# Substitutions in a nanobody designed against an Exiguobacterium methyltransferase

The target was a class I SAM-dependent methyltransferase from Exiguobacterium, possibly a single domain of the protein. The modelled site comprised helical surfaces, neighboring strands and loops, with both charged and nonpolar side chains.

Target sequence: MHEQVTKKAARLDSLQRMPAEEVLSYLSLAPDDHVLDLGAGTGYLSLPLAPLVTRVFAADHDQSILDYLETKALKLGLTNVSPLLADFRKLPLANGTIDKTVASISLHEVSPLHDALTEIYRTLKPGGRFLCLELEKQATARGPRVTANEMEQSMRASGFNILEIVHPDSTIANQPVYIIIAKKEA

Starting nanobody: QVQLVESGGGLVQAGGSLRLSCAASGRTFGIYRMGWFRQAPGKERDIVAAILFSSDTTYYADSVKGRFTISRDNAKNTVYLQMNSLKPEDTAVYYCNAPRYPTRDDGDYESWGQGTQVTVSS

Predicted complex (target, then binder):
Amino acid sequence: MHEQVTKKAARLDSLQRMPAEEVLSYLSLAPDDHVLDLGAGTGYLSLPLAPLVTRVFAADHDQSILDYLETKALKLGLTNVSPLLADFRKLPLANGTIDKTVASISLHEVSPLHDALTEIYRTLKPGGRFLCLELEKQATARGPRVTANEMEQSMRASGFNILEIVHPDSTIANQPVYIIIAKKEA
Amino acid sequence: QVQLVESGGGLVQAGGSLRLSCAASGRTFGIYRMGWFRQAPGKERDIVAAILFSSDTTYYADSVKGRFTISRDNAKNTVYLQMNSLKPEDTAVYYCNAPRYPTRDDGDYESWGQGTQVTVSS
């Protein structure tokens, strides 16, 4: 893995991001959890998750980035990160198999958003939790953004109960973010 | 539901070569990485090499770089480890590994083979 993938991965790794520990603190992780990371990228959440849980399914639509992520995990001695090439609107996972799902800066690219949220809901166990981290919509922003209000409304329409909405002082790419924590009823 | 069978181990003199094979059978869902691990007596199981989803992406432990080559034949559902310039410290049981995914209610486990012994004499 030497040429284009390394340059793309290096750019993703150099992106300014709030500490992963701060994000993950909202999830009430348990050591026996199976966790799905939707839009895993180069492992911002997947790699810190791995030592805390039984298994991380690192989902992304970019196979080359998943290969990079898995190589990085192996170099760190982490063998419980399972790469998953997937379209978020149709996950190759059975119903009710995932304890916790995280999506960091990934859902704003999905159209229609509802299909991805339906798949997150479907794959979560009853009582499972979903954490959504996204950039706030700003007038100068490039690319599509989903406001916290729009995301909350879409999550409720997909069946989630909203536990918390957080607007932290911390940033990603030096931009404000929001975090929504939701639950699939038991 | 993936079954993995290693073969090709044996006794070889230092400087020699061996080719390990890992045949996958059974229905598999989303097999992405195939890996070779090894365990020497009294040691933990360590990664040796991996060939990732694209088949163009490989990983090698520093101790084997330039000497070992991993490859995949998707038509035969088989992964190979060509081991050249073998050293006594390569002596170990070699295991093949693949991830499994919860595509059904049957749980989530890594698939491992039973192992094949490689012994390199000085």

All structures and outcomes here came from predictions of the interface, not from measurements. Residues are numbered sequentially along each chain rather than by an antibody scheme. Each variant was made from the working design, the best-ranked nanobody up to that point.

## Phe29Leu and Leu52Gly

Phe29Leu in CDR1 with Leu52Gly in CDR2 ranked worse than the starting nanobody. Phe29 had no stable target contact, whereas Leu52 had rested against target Asp67 and Glu70. The variant could not be placed reliably, so lost packing was only a possible cause.

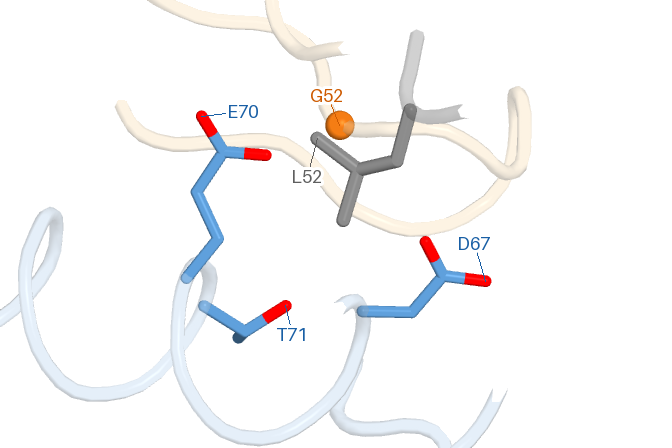
Leu52Gly near target Asp67, Glu70 and Thr71, with the old residue in gray, the new in orange and the target in blue. Throughout, dashed lines are the polar contacts of just the one model drawn; the text goes by what most predictions agree on, which may be fewer bonds.

## Pro99Leu

Pro99Leu in CDR3 was strongly favored by the calculation and entered the working design. Proline had grazed target Ser82, and leucine only grazed target Arg55 and Thr79, but the nanobody shifted. Its Leu52 left target Asp67 for Thr71 and Leu74, and its Pro102 reached target Leu84, while its Arg33 and Tyr101 lost packing against target Glu70 and Phe57, respectively. Removing proline's backbone constraint may have let the loop settle differently.

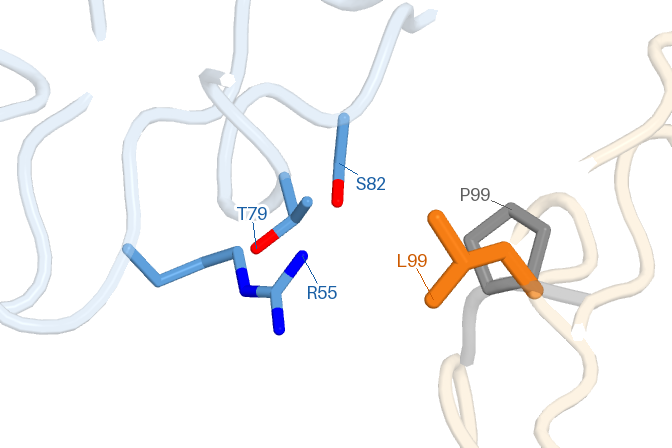
Pro99Leu with target Arg55, Thr79 and Ser82.

## Tyr32Asn and Tyr109Val

Together, Tyr32Asn in CDR1 and Tyr109Val in CDR3 ranked better and were carried forward. Asn32 only brushed target Glu70 and Pro83, where tyrosine had packed. Val109 lost a hydrogen bond to target His34 but stayed against target Arg55 and Phe57.

Nanobody Leu52 moved back from target Thr71 and Leu74 to Asp67, while nanobody Ser54 and Pro102 gained target Gln63 and Leu93, respectively. Smaller side chains may have improved the fit, although neither substitution was tested alone.

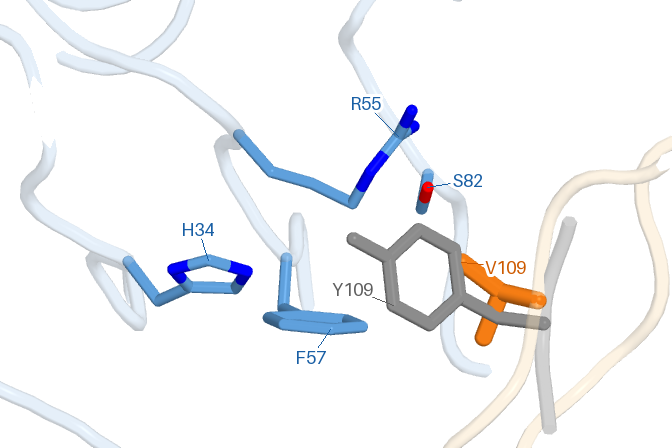
Tyr109Val with target His34, Arg55, Phe57 and Ser82.

## Phe53Lys and Asp56Gly

The calculation disfavored Phe53Lys with Asp56Gly, both in CDR2. Neither position engaged the target consistently before or after, so the contacts did not explain the result.

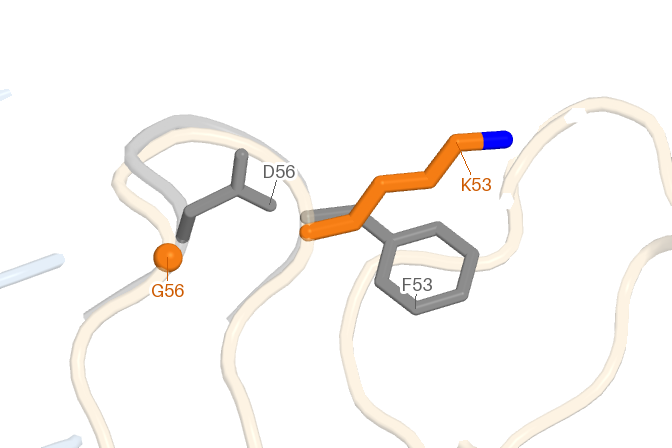
Phe53Lys and Asp56Gly, with no target residue near enough to draw.

## Arg33Glu and Tyr101Val

Combining Arg33Glu in CDR1 with Tyr101Val in CDR3 gave a variant that ranked far worse and had no dependable placement. Arg33 had formed a salt bridge with target Glu70, packed against target Leu74 and hydrogen-bonded to the backbone of target Thr79. Tyr101 had hydrogen-bonded to target Gln63 and covered target Pro83 and Leu84. The new glutamate may have repelled Glu70, but its effect could not be separated from the valine's.

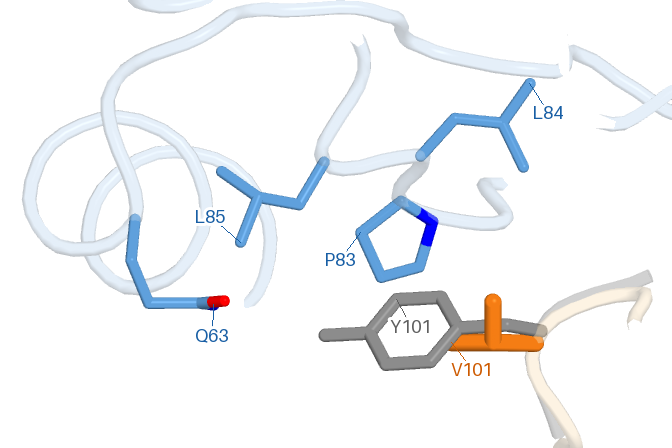
Tyr101Val laid onto the earlier design's pose, with target Gln63, Pro83 and Leu84.

## Arg33Asn and Leu52Ala

Arg33Asn with Leu52Ala was strongly disfavored, and no reliable complex emerged. Neutral asparagine could not keep the salt bridge to target Glu70, and alanine offered little to pack against target Asp67 and Glu70. The pair plausibly weakened the predicted hold on this helix.

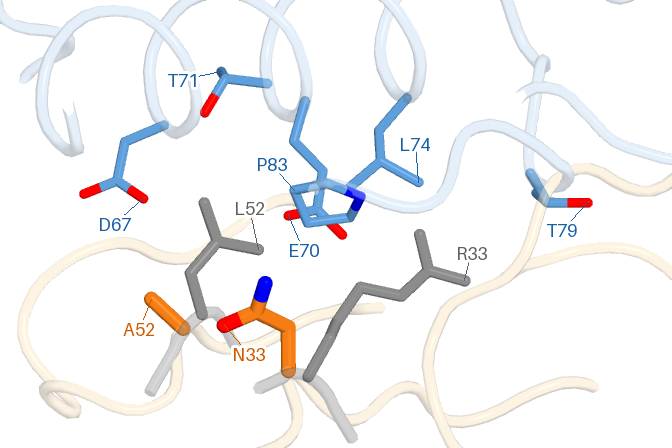
Arg33Asn and Leu52Ala laid onto the earlier design's pose, with target Asp67, Glu70, Leu74 and Thr79.

## Ser54Asn and Pro102Trp

The variant carrying Ser54Asn in CDR2 and Pro102Trp in CDR3 ranked far worse. Asn54 exchanged serine's hydrogen bond to target Asp67 for one to Gln63. Pro102 had nestled against target Phe57, Leu84 and Leu93, but tryptophan made no lasting contact, suggesting that it was too large for this hydrophobic patch. Among other changes, nanobody Tyr101 lost its contacts with target Gln63 and Pro83.

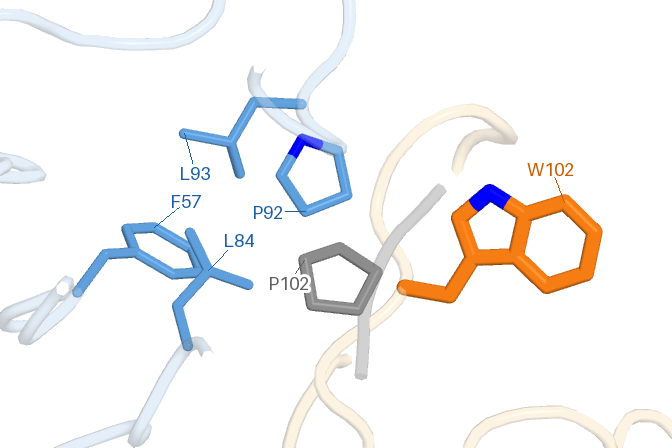
Pro102Trp with target Phe57, Leu84, Pro92 and Leu93.

## Arg100Leu and Tyr101Asn

The calculation favored Arg100Leu with Tyr101Asn, and both CDR3 substitutions joined the working design. Position 100 made no steady contact as either residue. Asn101 only skimmed target Pro83, giving up tyrosine's packing on target Pro83 and Leu84 and its hydrogen bond to target Gln63. The contacts left the improvement unexplained.

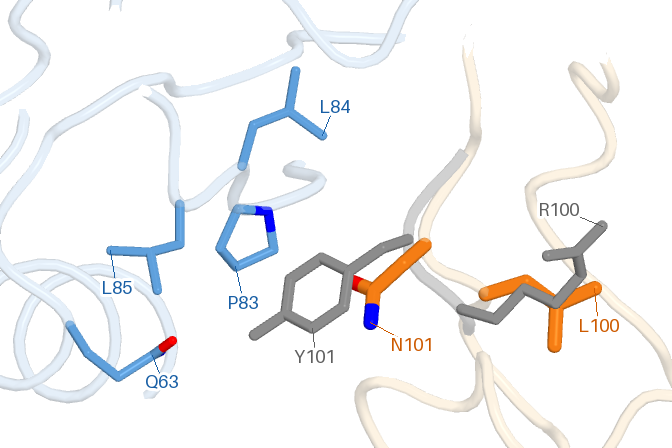
Arg100Leu and Tyr101Asn with target Gln63, Pro83 and Leu84.

## Leu52Asn and Ser55Gly

In CDR2, Leu52Asn with Ser55Gly ranked far worse. Leucine's packing against target Asp67 and Glu70 gave way to glancing contacts with Glu70 and Leu74. Gly55 lost serine's hydrogen bond to target Asp67, and nanobody Ser54 also parted from target Asp67 and Gln63. CDR2 appeared to have loosened from the helix.

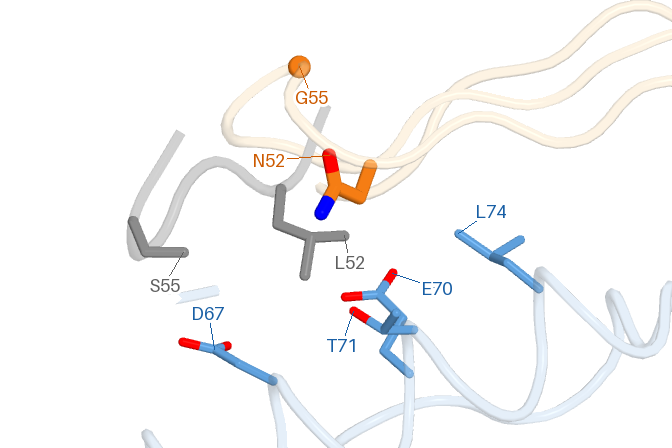
Leu52Asn and Ser55Gly with target Asp67, Glu70, Thr71 and Leu74.

## Ser54Arg and Ser55His

Ser54Arg with Ser55His was disfavored by the calculation. Both serines had hydrogen-bonded to target Asp67; Arg54 instead formed a salt bridge with it, while His55 scarcely reached it. Nanobody Thr103 gained a backbone hydrogen bond with target Ala94, but nanobody Arg33 lost its salt bridge and Leu52 its packing on target Asp67. The bulkier pair apparently disrupted more than it added.

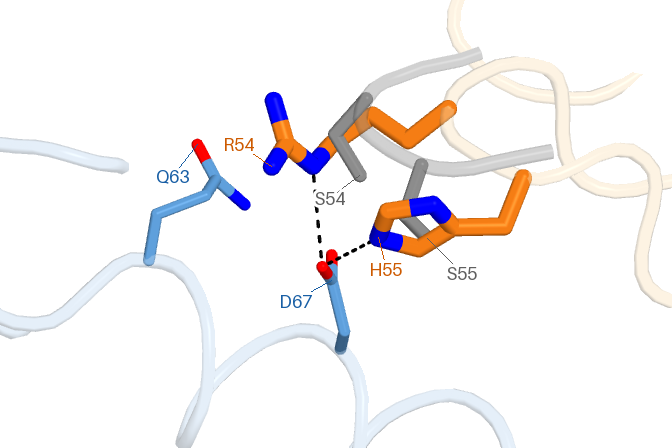
Ser54Arg and Ser55His with target Gln63 and Asp67.

## Tyr59Phe

Tyr59Phe in CDR2 left the ranking essentially unchanged and was not adopted. The hydrogen bond to the backbone of target Leu74 disappeared, while the ring still lay against target Leu74 and Lys75. The hydroxyl therefore seemed dispensable.

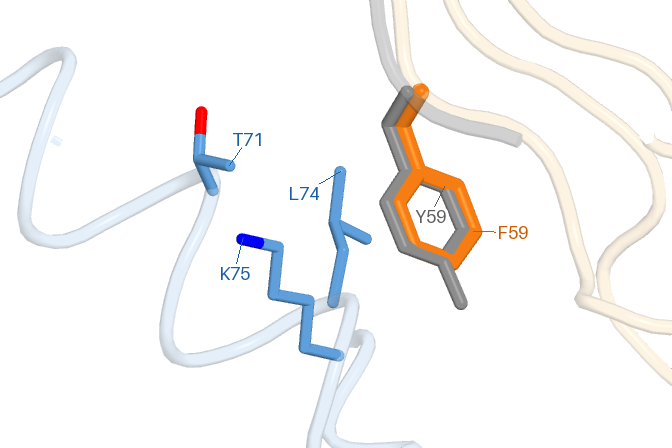
Tyr59Phe with target Thr71, Leu74 and Lys75.

## Ala50Met and Thr57Leu

The CDR2 pair Ala50Met and Thr57Leu ranked about level with the working design and was not kept. Met50 packed against target Leu74, which alanine had hardly reached, and position 57 remained peripheral. Nanobody Thr103 gained a backbone hydrogen bond with target Ala94, while nanobody Ser55 lost its bond to target Asp67. Gains and losses may have cancelled.

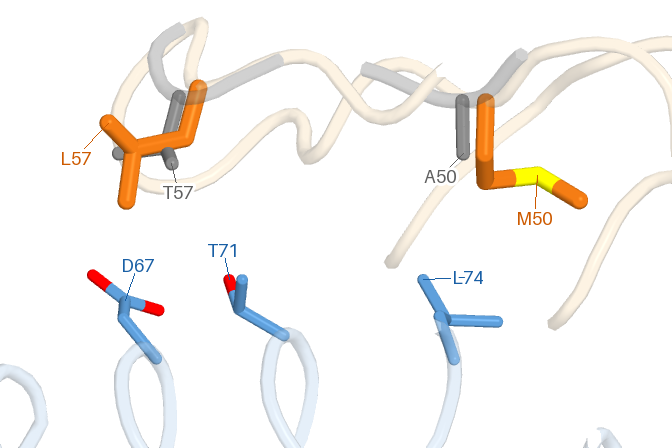
Ala50Met and Thr57Leu with target Asp67, Thr71 and Leu74.

## Arg33Thr

The calculation was largely indifferent to Arg33Thr, and arginine stayed. Threonine replaced the salt bridge to target Glu70 with a hydrogen bond and packing, while nanobody Pro102 lost target Phe57. A positive charge thus appeared unnecessary at this CDR1 position.

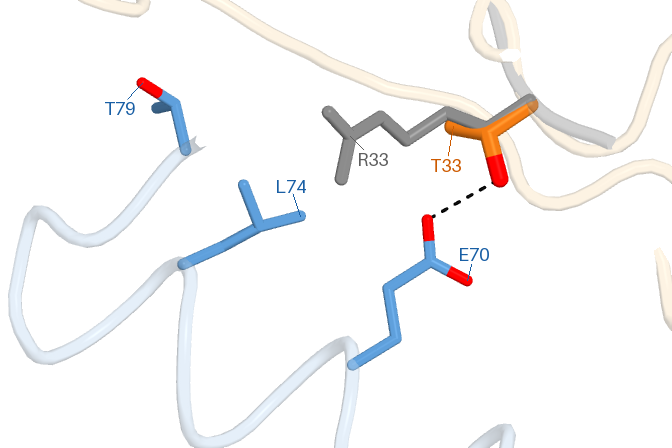
Arg33Thr with target Glu70, Leu74 and Thr79.

## Leu52Asn and Ser55Val

Leu52Asn with Ser55Val was strongly disfavored. Asn52 hydrogen-bonded to target Glu70 but lost leucine's packing. Val55 had no hydroxyl to offer target Asp67, and nanobody Ser54 no longer packed against target Gln63. The new polar contact apparently did not compensate.

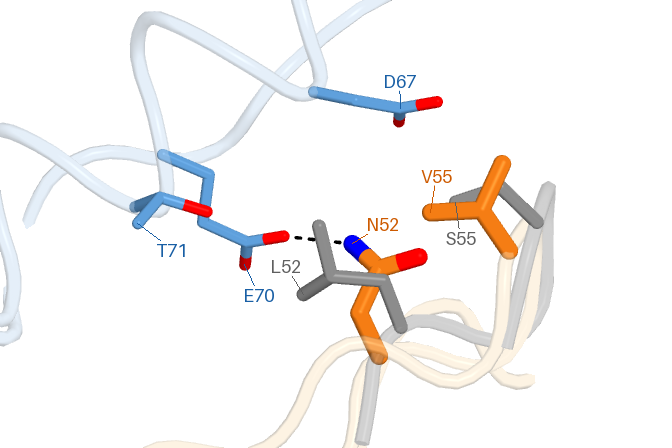
Leu52Asn and Ser55Val with target Asp67, Glu70 and Thr71.

## Ser55Thr and Thr103Glu

With Ser55Thr in CDR2 and Thr103Glu in CDR3, the nanobody ranked worse. Thr55 kept a hydroxyl but lost the hydrogen bond to target Asp67. Glu103, like threonine, merely brushed target Pro92, Leu93 and Ala94. Either the lost bond or the added negative charge could have been responsible.

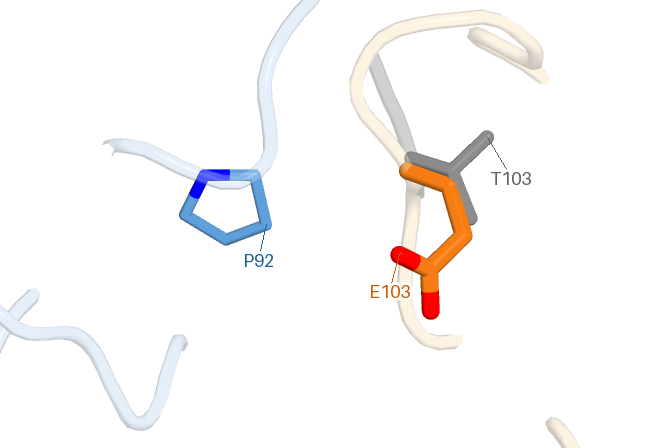
Thr103Glu with target Pro92.

## The final design and what the predictions favored

The best design carried Tyr32Asn, Pro99Leu, Arg100Leu, Tyr101Asn and Tyr109Val. It ranked far better than the start, and its interface was predicted with confidence.

Final nanobody: QVQLVESGGGLVQAGGSLRLSCAASGRTFGINRMGWFRQAPGKERDIVAAILFSSDTTYYADSVKGRFTISRDNAKNTVYLQMNSLKPEDTAVYYCNALLNPTRDDGDVESWGQGTQVTVSS

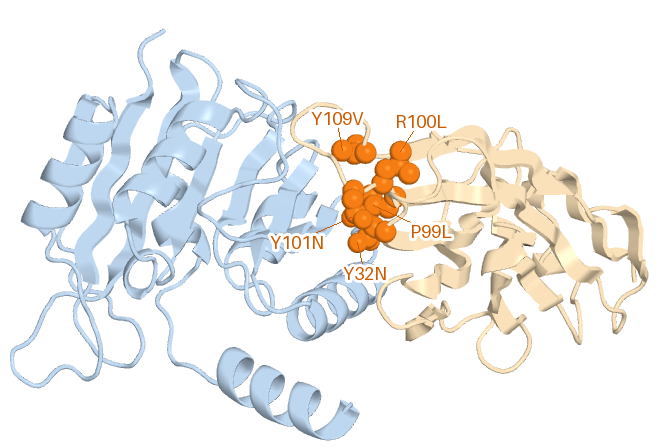
The final complex, with the target in pale blue, the nanobody in pale orange and the substituted side chains as orange spheres.

Against the acidic helix face at target Asp67 and Glu70, the predictions favored nonpolar packing from nanobody Leu52 and small hydrogen-bond donors at Ser54 and Ser55. Every variant altering these residues ranked worse, although none was changed alone. Nanobody position 33 accepted arginine or threonine as a partner for target Glu70. Farther along, an aromatic ring at nanobody position 59 covered target Leu74 and Lys75, and framework Phe37 and Ile47 met target Thr79.

In CDR3, the predictions favored leucine over proline at position 99, the only gain traced to a single substitution. The preferred loop set compact Pro102 against target Phe57, Leu84 and Leu93, and its Val109 against target Arg55 and Phe57. Its Arg104 and Glu110, neither of them varied, formed salt bridges with target Glu119 and Arg55, respectively.

On the evidence of paired substitutions, the predictions argued against a nanobody with a small or polar residue at 52, replacements for the serines at 54 and 55, a negative charge at 33 or a bulky ring at 102.